# Reshaping a minibinder against a helix-turn-helix protein

The starting design is a helical minibinder of 79 residues that rests its first and fourth helices against the target, a helix-turn-helix domain-containing protein from Bacillaceae.

Target sequence: MKIRVKSNFGEYLRRRGIKKIWLAEQIGADSSQLNRWCKNDSNGEAFSTPSVGYVLRIKKTLGCRLEDIYEEIPDESE

Starting binder sequence: MEKIKKHIISLLEGMIEFAQENSPQYVKDFKSLLKEIKKAKTKEEAKKVLRKARKVISKDPERYKFLAMQIDSYLRKLN

Structure prediction before any mutation:
Amino acid sequence: MKIRVKSNFGEYLRRRGIKKIWLAEQIGADSSQLNRWCKNDSNGEAFSTPSVGYVLRIKKTLGCRLEDIYEEIPDESE
Amino acid sequence: MEKIKKHIISLLEGMIEFAQENSPQYVKDFKSLLKEIKKAKTKEEAKKVLRKARKVISKDPERYKFLAMQIDSYLRKLN
């Protein structure tokens, strides 16, 4: 069974006027990689997710919860 | 200088878009500041633009919390 997640990261940043280039610099991430963290594929699943280390830096920089930027996609089999 | 100036220009462009959606009364102020940063040639000129932007958004601190963080970050980088 695969745990699937949806990225709300792009919308979180957009709603708050946070520039991706600024955030990438604050956390020491590549801008292209941060952009990918903000995107979902055609199935609505995150293309990629930040490592735990980057999650900790994002939380420290933005004061957000992980639930604010990623959402688990419920298992349909129930 | 030129890299940080490009980032400040991008920030002000984003501030204009944000204001158009959320606080249209500030759009004119931010457009004026965008013109100023494009002309800025020195670190002190860029800092002055950022301080003016910071003053405008201080009137609505909750809405502009994250924009203030970004402005303050660039002010620190220019010191």
């Amino acid at each position: 069974m695969k745990i699937r997640v949806k990225s709300n990261f792009g919308e979180y940043l957009r709603r708050r006027g946070i520039k991706k280039i600024w955030l990438a610099e604050q956390i020491g991430a590549d801008s292209s990689q941060l952009n990918r963290w903000c995107k979902n594929d055609s199935n609505g699943e995150a293309f990629s997710t930040p490592s735990v280390g980057y999650v900790l830096r994002i939380k420290k920089t933005l004061g957000c919860r992980l639930e604010d930027i990623y959402e688990e996609i419920p298992d349909e089999s129930e | 200088m030129e890299k940080i100036k490009k980032h400040i220009i991008s920030l002000l462009e984003g501030m204009i878009e944000f204001a158009q959606e959320n606080s249209p009364q500030y759009v004119k102020d931010f457009k004026s500041l965008l013109k100023e940063i494009k002309k800025a040639k020195t670190k002190e000129e860029a800092k002055k633009v950022l301080r003016k932007a910071r003053k405008v958004i201080s009137k609505d601190p909750e809405r502009y919390k994250f924009l203030a963080m970004q402005i303050d970050s660039y002010l620190r980088k220019l010191n």

All structures and binding effects described here are predicted by computation, not measured. Target residues are always labelled as such, and the rest belong to the binder.

On helix 4, F66 nestles against target R16, I18 and L62, and L67 touches target G17. Q70 hydrogen-bonds to the backbone of target G17 and K19 while lying against target I18 and W22. M69, S73 and Y74 gather around that same tryptophan, with S73 hydrogen-bonding to target W22 and Q26, and K77 forms a salt bridge with target E25. On helix 1, H7 meets target I21, F18 leans on target R16, and E21 pairs with target R14.

Each step makes substitutions in the reference, the best design so far, which is initially the starting design.

## Step 1: H7N+L11K+F66L+L67I

H7N+L11K+F66L+L67I is predicted to diminish binding greatly. In the reference, these positions touch a stretch from target R16 to I21, and F66 also reaches target L62. The variant cannot be placed reliably, so its contacts are unknown. Leucine may fill the phenylalanine's space poorly, and K11 may repel target K19, which L11 only grazes, but neither effect is isolated.

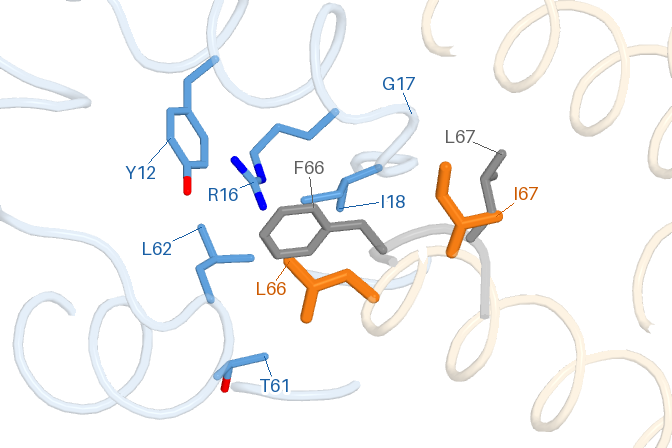
F66L and L67I near target R16, G17, I18 and L62, with old side chains in gray, new ones in orange and target residues in blue. These views use one predicted model apiece and draw its polar contacts as dashes; the discussion ignores those that don't recur across predictions.

## Step 2: F66G+S73D

F66G+S73D also sharply diminishes predicted binding, and no dependable arrangement of the complex emerges. Glycine has no side chain to cover target I18 and L62, while aspartate puts a charge where a small, neutral serine hydrogen-bonds to target W22 and Q26. Either change could be costly.

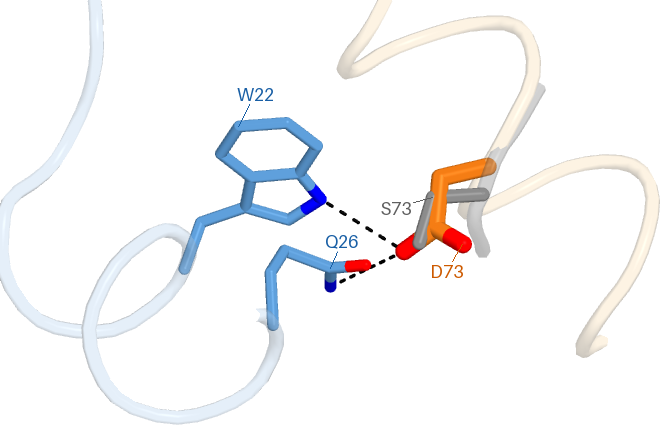
S73D beside target W22 and Q26.

## Step 3: S10D+V56I

S10D+V56I is predicted to boost binding, and the variant becomes the reference. Where S10 only brushes target K19, D10 forms a salt bridge with it, giving the positive lysine a negative partner. Position 56, in helix 3, has no lasting contact with the target before or after. The new charge pair is the likelier explanation, although the two substitutions are not tested apart.

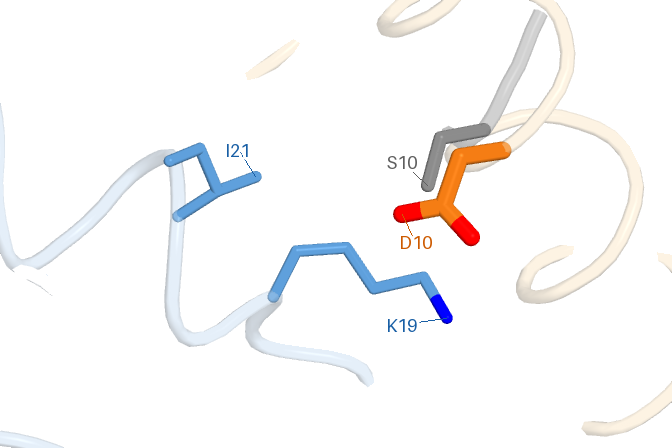
S10D with target K19 and I21.

## Step 4: F18Y+A19G

With F18Y+A19G, binding is expected to diminish. Y18 leans on target R16 just as F18 does, so its added hydroxyl finds no new partner, and position 19 stays out of the interface. The contacts do not explain the loss. Glycine generally makes a helix more flexible, but whether that matters here is unclear.

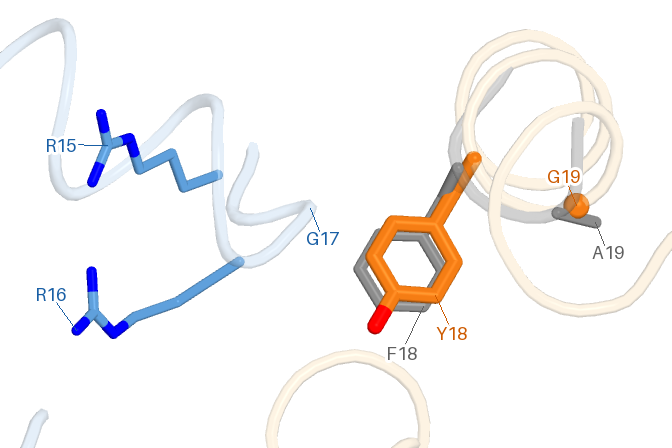
F18Y and A19G near target R15, R16 and G17.

## Step 5: F18Y+I57V

F18Y+I57V likewise diminishes computed binding. The ring at position 18 again stays on target R16, and neither isoleucine nor valine at position 57 engages the target. Tyrosine is the common element with step 4, which casts suspicion on it, but each companion substitution could carry a cost of its own.

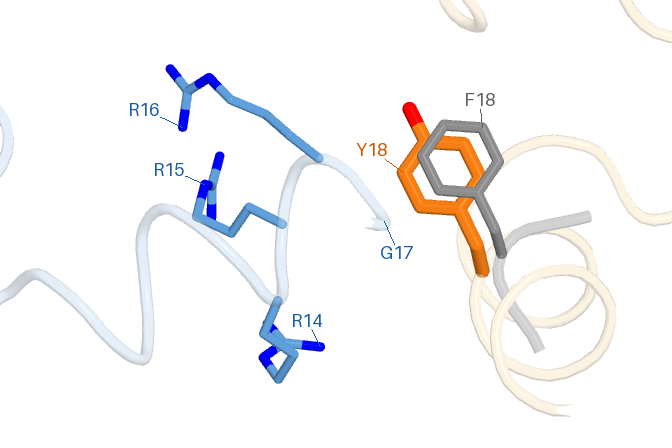
F18Y alongside target R14, R15, R16 and G17.

## Step 6: I16V+R63K

I16V+R63K is predicted to boost binding, and both substitutions join the reference. They are conservative: valine is one carbon smaller than isoleucine, and lysine keeps arginine's positive charge. Neither position holds a contact with the target in either form, so the gain has no visible cause at the interface. A subtle adjustment of the binder's own structure is one possibility.

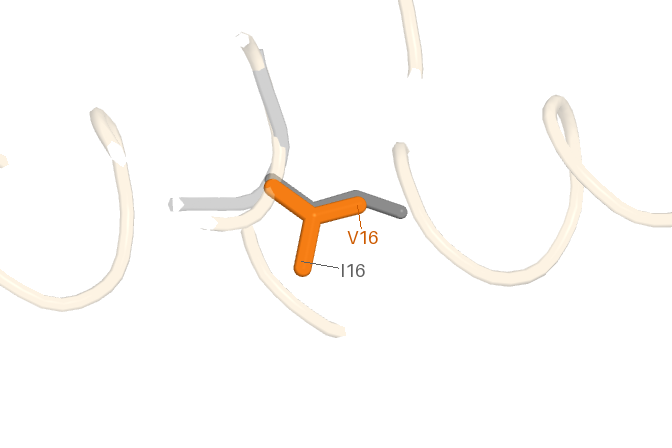
I16V, with no target residue near enough to be drawn.

## Step 7: F18Y+F66G+L67Y+S73K

F18Y+F66G+L67Y+S73K is expected to diminish binding severely. The binder's position becomes uncertain, leaving only the old contacts to reason from. The ring covering target I18 and L62 disappears, a bulkier residue replaces the leucine on target G17, and a long, charged lysine replaces the serine on target W22. Together these probably spoil the fit of helix 4.

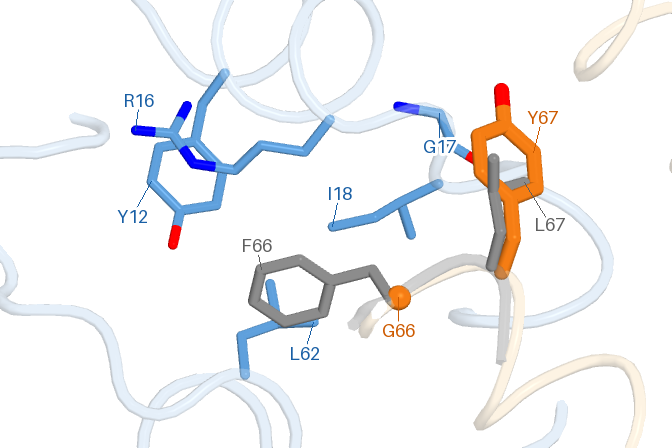
F66G and L67Y near target R16, G17, I18 and L62, with the variant overlaid on the reference's pose.

## Step 8: F18Y+P61A

Predicted binding diminishes with F18Y+P61A. Y18 keeps the contact with target R16 and adds nothing, while position 61 lies in a loop with no stable target contact. Replacing a rigid proline could loosen that loop, but the contacts themselves offer no explanation.

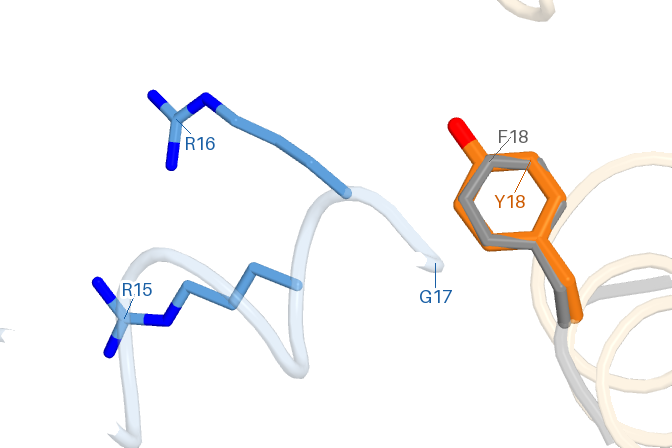
F18Y next to target R15, R16 and G17.

## Step 9: F18Y+A19G+R51E+I57V

F18Y+A19G+R51E+I57V is predicted to boost binding, and all four substitutions are carried into the reference. Y18 now rests on target G17 as well as target R16. The other three positions remain outside the interface.

Three of these substitutions appear in the setbacks of steps 4 and 5. What differs is their combination, the background from step 6, and R51E, which makes the binder more negative and might suit a target site rich in arginine and lysine. No single cause is isolated, and the value of Y18 seems to depend on its context.

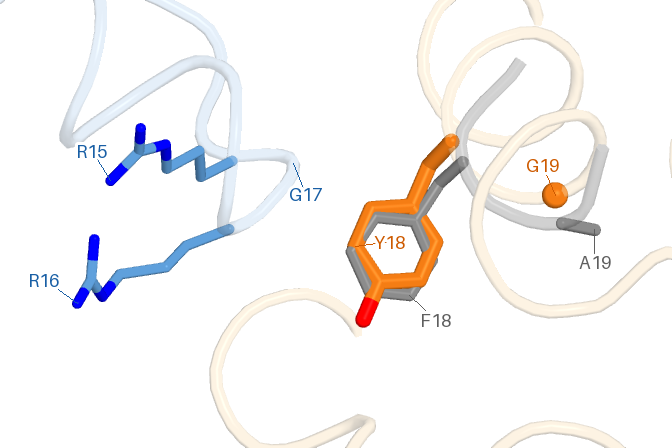
F18Y and A19G with target R15, R16 and G17.

## Step 10: D10E+G14N+Y18F+F66G

D10E+G14N+Y18F+F66G greatly diminishes modelled binding. E10 keeps the negative charge but loses the salt bridge to target K19, G66 only skims target R16 and I18, and H7 leaves target I21. F18 retains the tyrosine's contacts.

There are gains too: N14 hydrogen-bonds to the backbone of target G17 and lies against target K19, and M69 reaches target L62. These apparently cannot make up for the lost ring and charge pair, so new contacts need to be weighed against those given up.

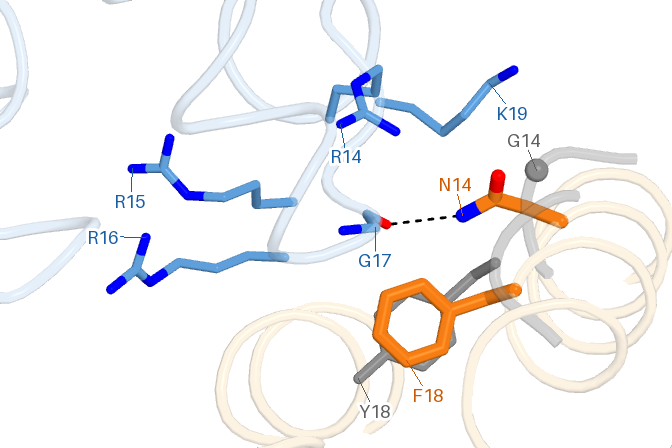
Y18F and G14N near target R14, R16, G17 and K19.

## Step 11: F66V+K77H

F66V+K77H is predicted to diminish binding by a wide margin, with no trustworthy placement of the binder. Valine is hydrophobic but probably too short to span target R16, I18 and L62 as F66 does. Histidine, mostly uncharged at neutral pH, is a poor stand-in for the lysine that pairs with target E25.

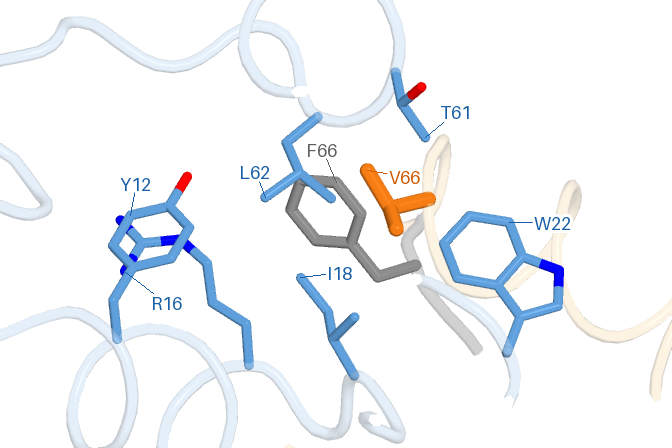
F66V among target Y12, R16, I18, W22, T61 and L62.

## Step 12: Y18F+L67Q

Y18F+L67Q is expected to diminish binding. F18 stays on target R16 but lets go of target G17. Q67 trades the leucine's contact with target G17 for a hydrogen bond to the backbone of target R16, and Q70 no longer lies against target I18. A snug fit along this target loop may be worth more than the added hydrogen bond, whose partners must first shed water.

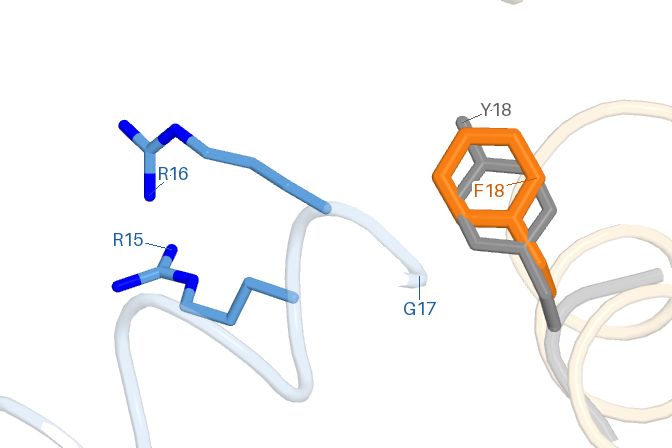
Y18F beside target R15, R16 and G17.

## Step 13: D10W+F66S+Q70H+K77N

Computed binding diminishes steeply with D10W+F66S+Q70H+K77N, and the complex has no reliable geometry. The substitutions remove the charges that pair with target K19 and E25, put a small polar residue in place of F66, and replace the glutamine that holds the target's loop backbone. With so much disturbed at once, the loss cannot be apportioned.

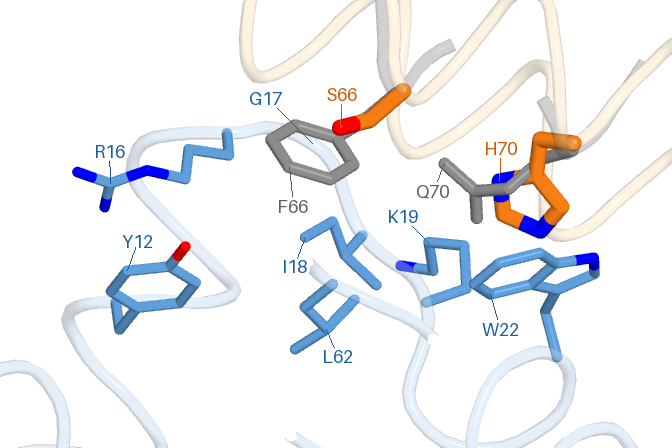
Q70H and F66S near target G17, I18, K19, W22 and L62, with the variant superimposed on the reference's pose.

## Step 14: E21D+F66N

E21D+F66N is predicted to diminish binding greatly. Although shorter than glutamate, D21 keeps the salt bridge with target R14. N66 still touches target I18 but loses target R16 and L62. Since the lost contacts belong to position 66, the likely cause is a small polar amide facing a surface suited to a broad nonpolar ring.

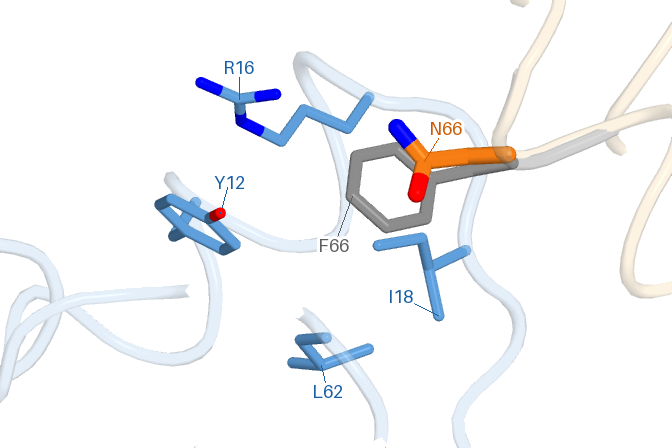
F66N with target Y12, R16, I18 and L62.

## Step 15: H7G+L11D+Y18F+Q70D

H7G+L11D+Y18F+Q70D sharply diminishes expected binding and leaves the binder's placement unresolved. Glycine removes the side chain that meets target I21. At position 70, aspartate is shorter than glutamine and lacks its hydrogen-bond donor, so it probably cannot reproduce the hold on the backbone of target G17 and K19. The other two substitutions may also contribute.

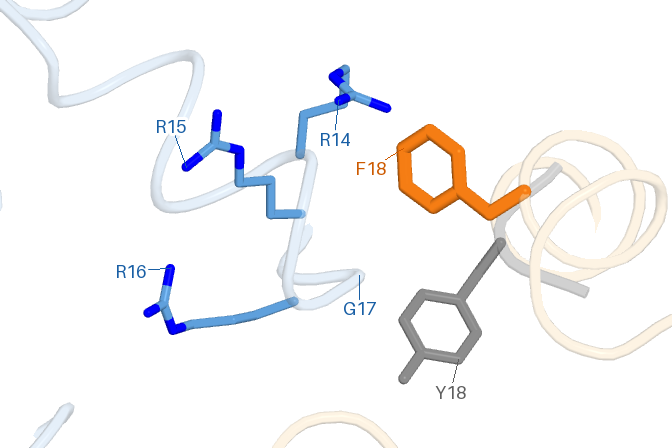
Y18F near target R14, R15, R16 and G17, with the variant set onto the reference's pose.

## Step 16: F66M+M69E

F66M+M69E is predicted to diminish binding severely. M66 keeps target I18 and L62 and reaches target W22, but gives up target R16. E69 hardly meets target W22, on which M69 rests. A flexible methionine may be an imperfect substitute for a flat ring, and a carboxylate is a poor match for the tryptophan's largely nonpolar surface. Either or both could account for the loss.

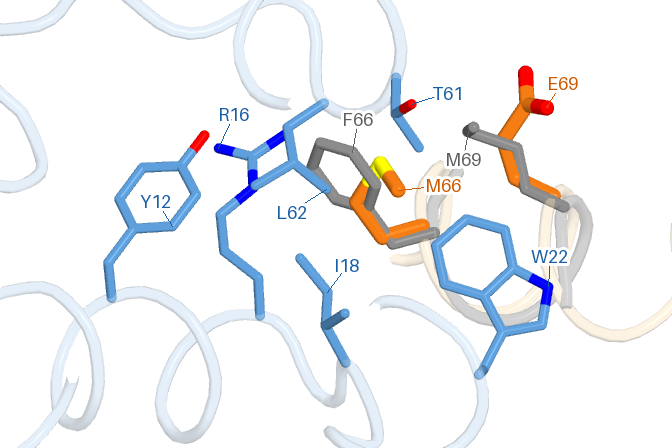
F66M and M69E among target R16, I18, W22 and L62.

## Step 17: H7E+Q70R

With H7E+Q70R, predicted binding diminishes greatly, and the new contacts cannot be read with confidence. Glutamate puts a charge where histidine meets the hydrophobic target I21. Arginine is longer than glutamine and its side chain only donates hydrogen bonds, so it may fit the target loop badly while bringing positive charge near target K19.

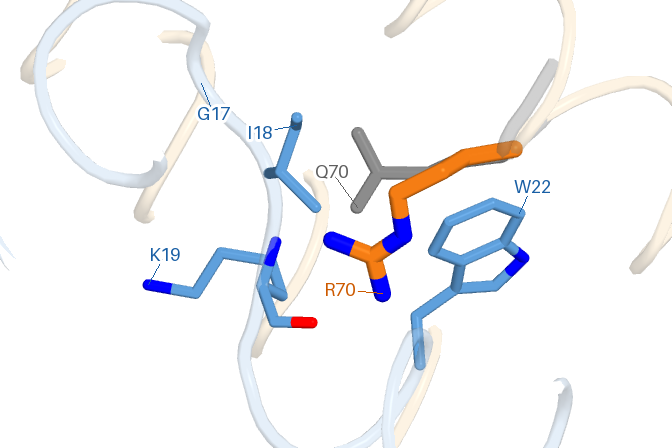
Q70R near target G17, I18, K19 and W22, with the variant overlaid on the reference's pose.

## The final design and what the target wants

The best design overall is the reference established in step 9, which carries S10D+I16V+F18Y+A19G+R51E+V56I+I57V+R63K. Together these are predicted to boost binding greatly over the start, and the interface is modelled with confidence.

Final binder sequence: MEKIKKHIIDLLEGMVEYGQENSPQYVKDFKSLLKEIKKAKTKEEAKKVLEKARKIVSKDPEKYKFLAMQIDSYLRKLN

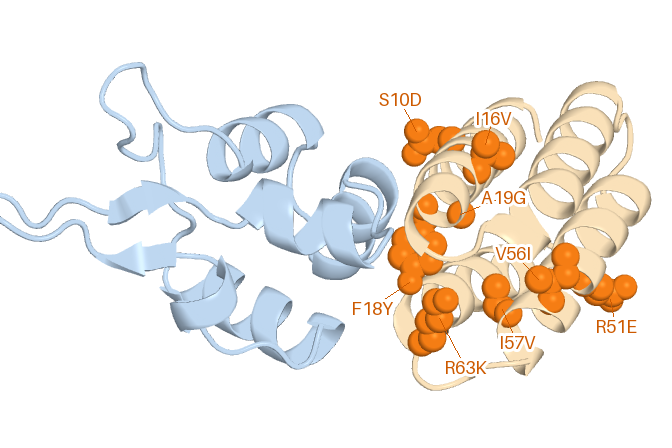
The whole final complex, with the target in pale blue, the binder in pale orange and side chains that differ from the start as orange spheres.

The predictions favor keeping the binding face of helix 4 intact. That means a large aromatic ring, F66, against target R16, I18 and L62, and a neutral amide, Q70, that reaches the backbone of target G17 and K19. Every variant altering either fares far worse, though always with other substitutions present. Around them, the favored design keeps nonpolar L67 on target G17 and surrounds target W22 with uncharged M69, S73 and Y74.

Elsewhere the predictions favor complementary charges: D10 for target K19, an acidic residue at position 21 for target R14, and K77 for target E25. H7 stays on target I21, and an aromatic ring at position 18 covers target R16, with tyrosine favored only in the combination of step 9. Substitutions outside the interface can also help, for reasons the contacts do not reveal.

The changes to avoid, on these predictions, are shrinking F66 or making it polar, replacing Q70, placing charges against target W22 or I21, and giving up close packing on the target loop for an extra hydrogen bond.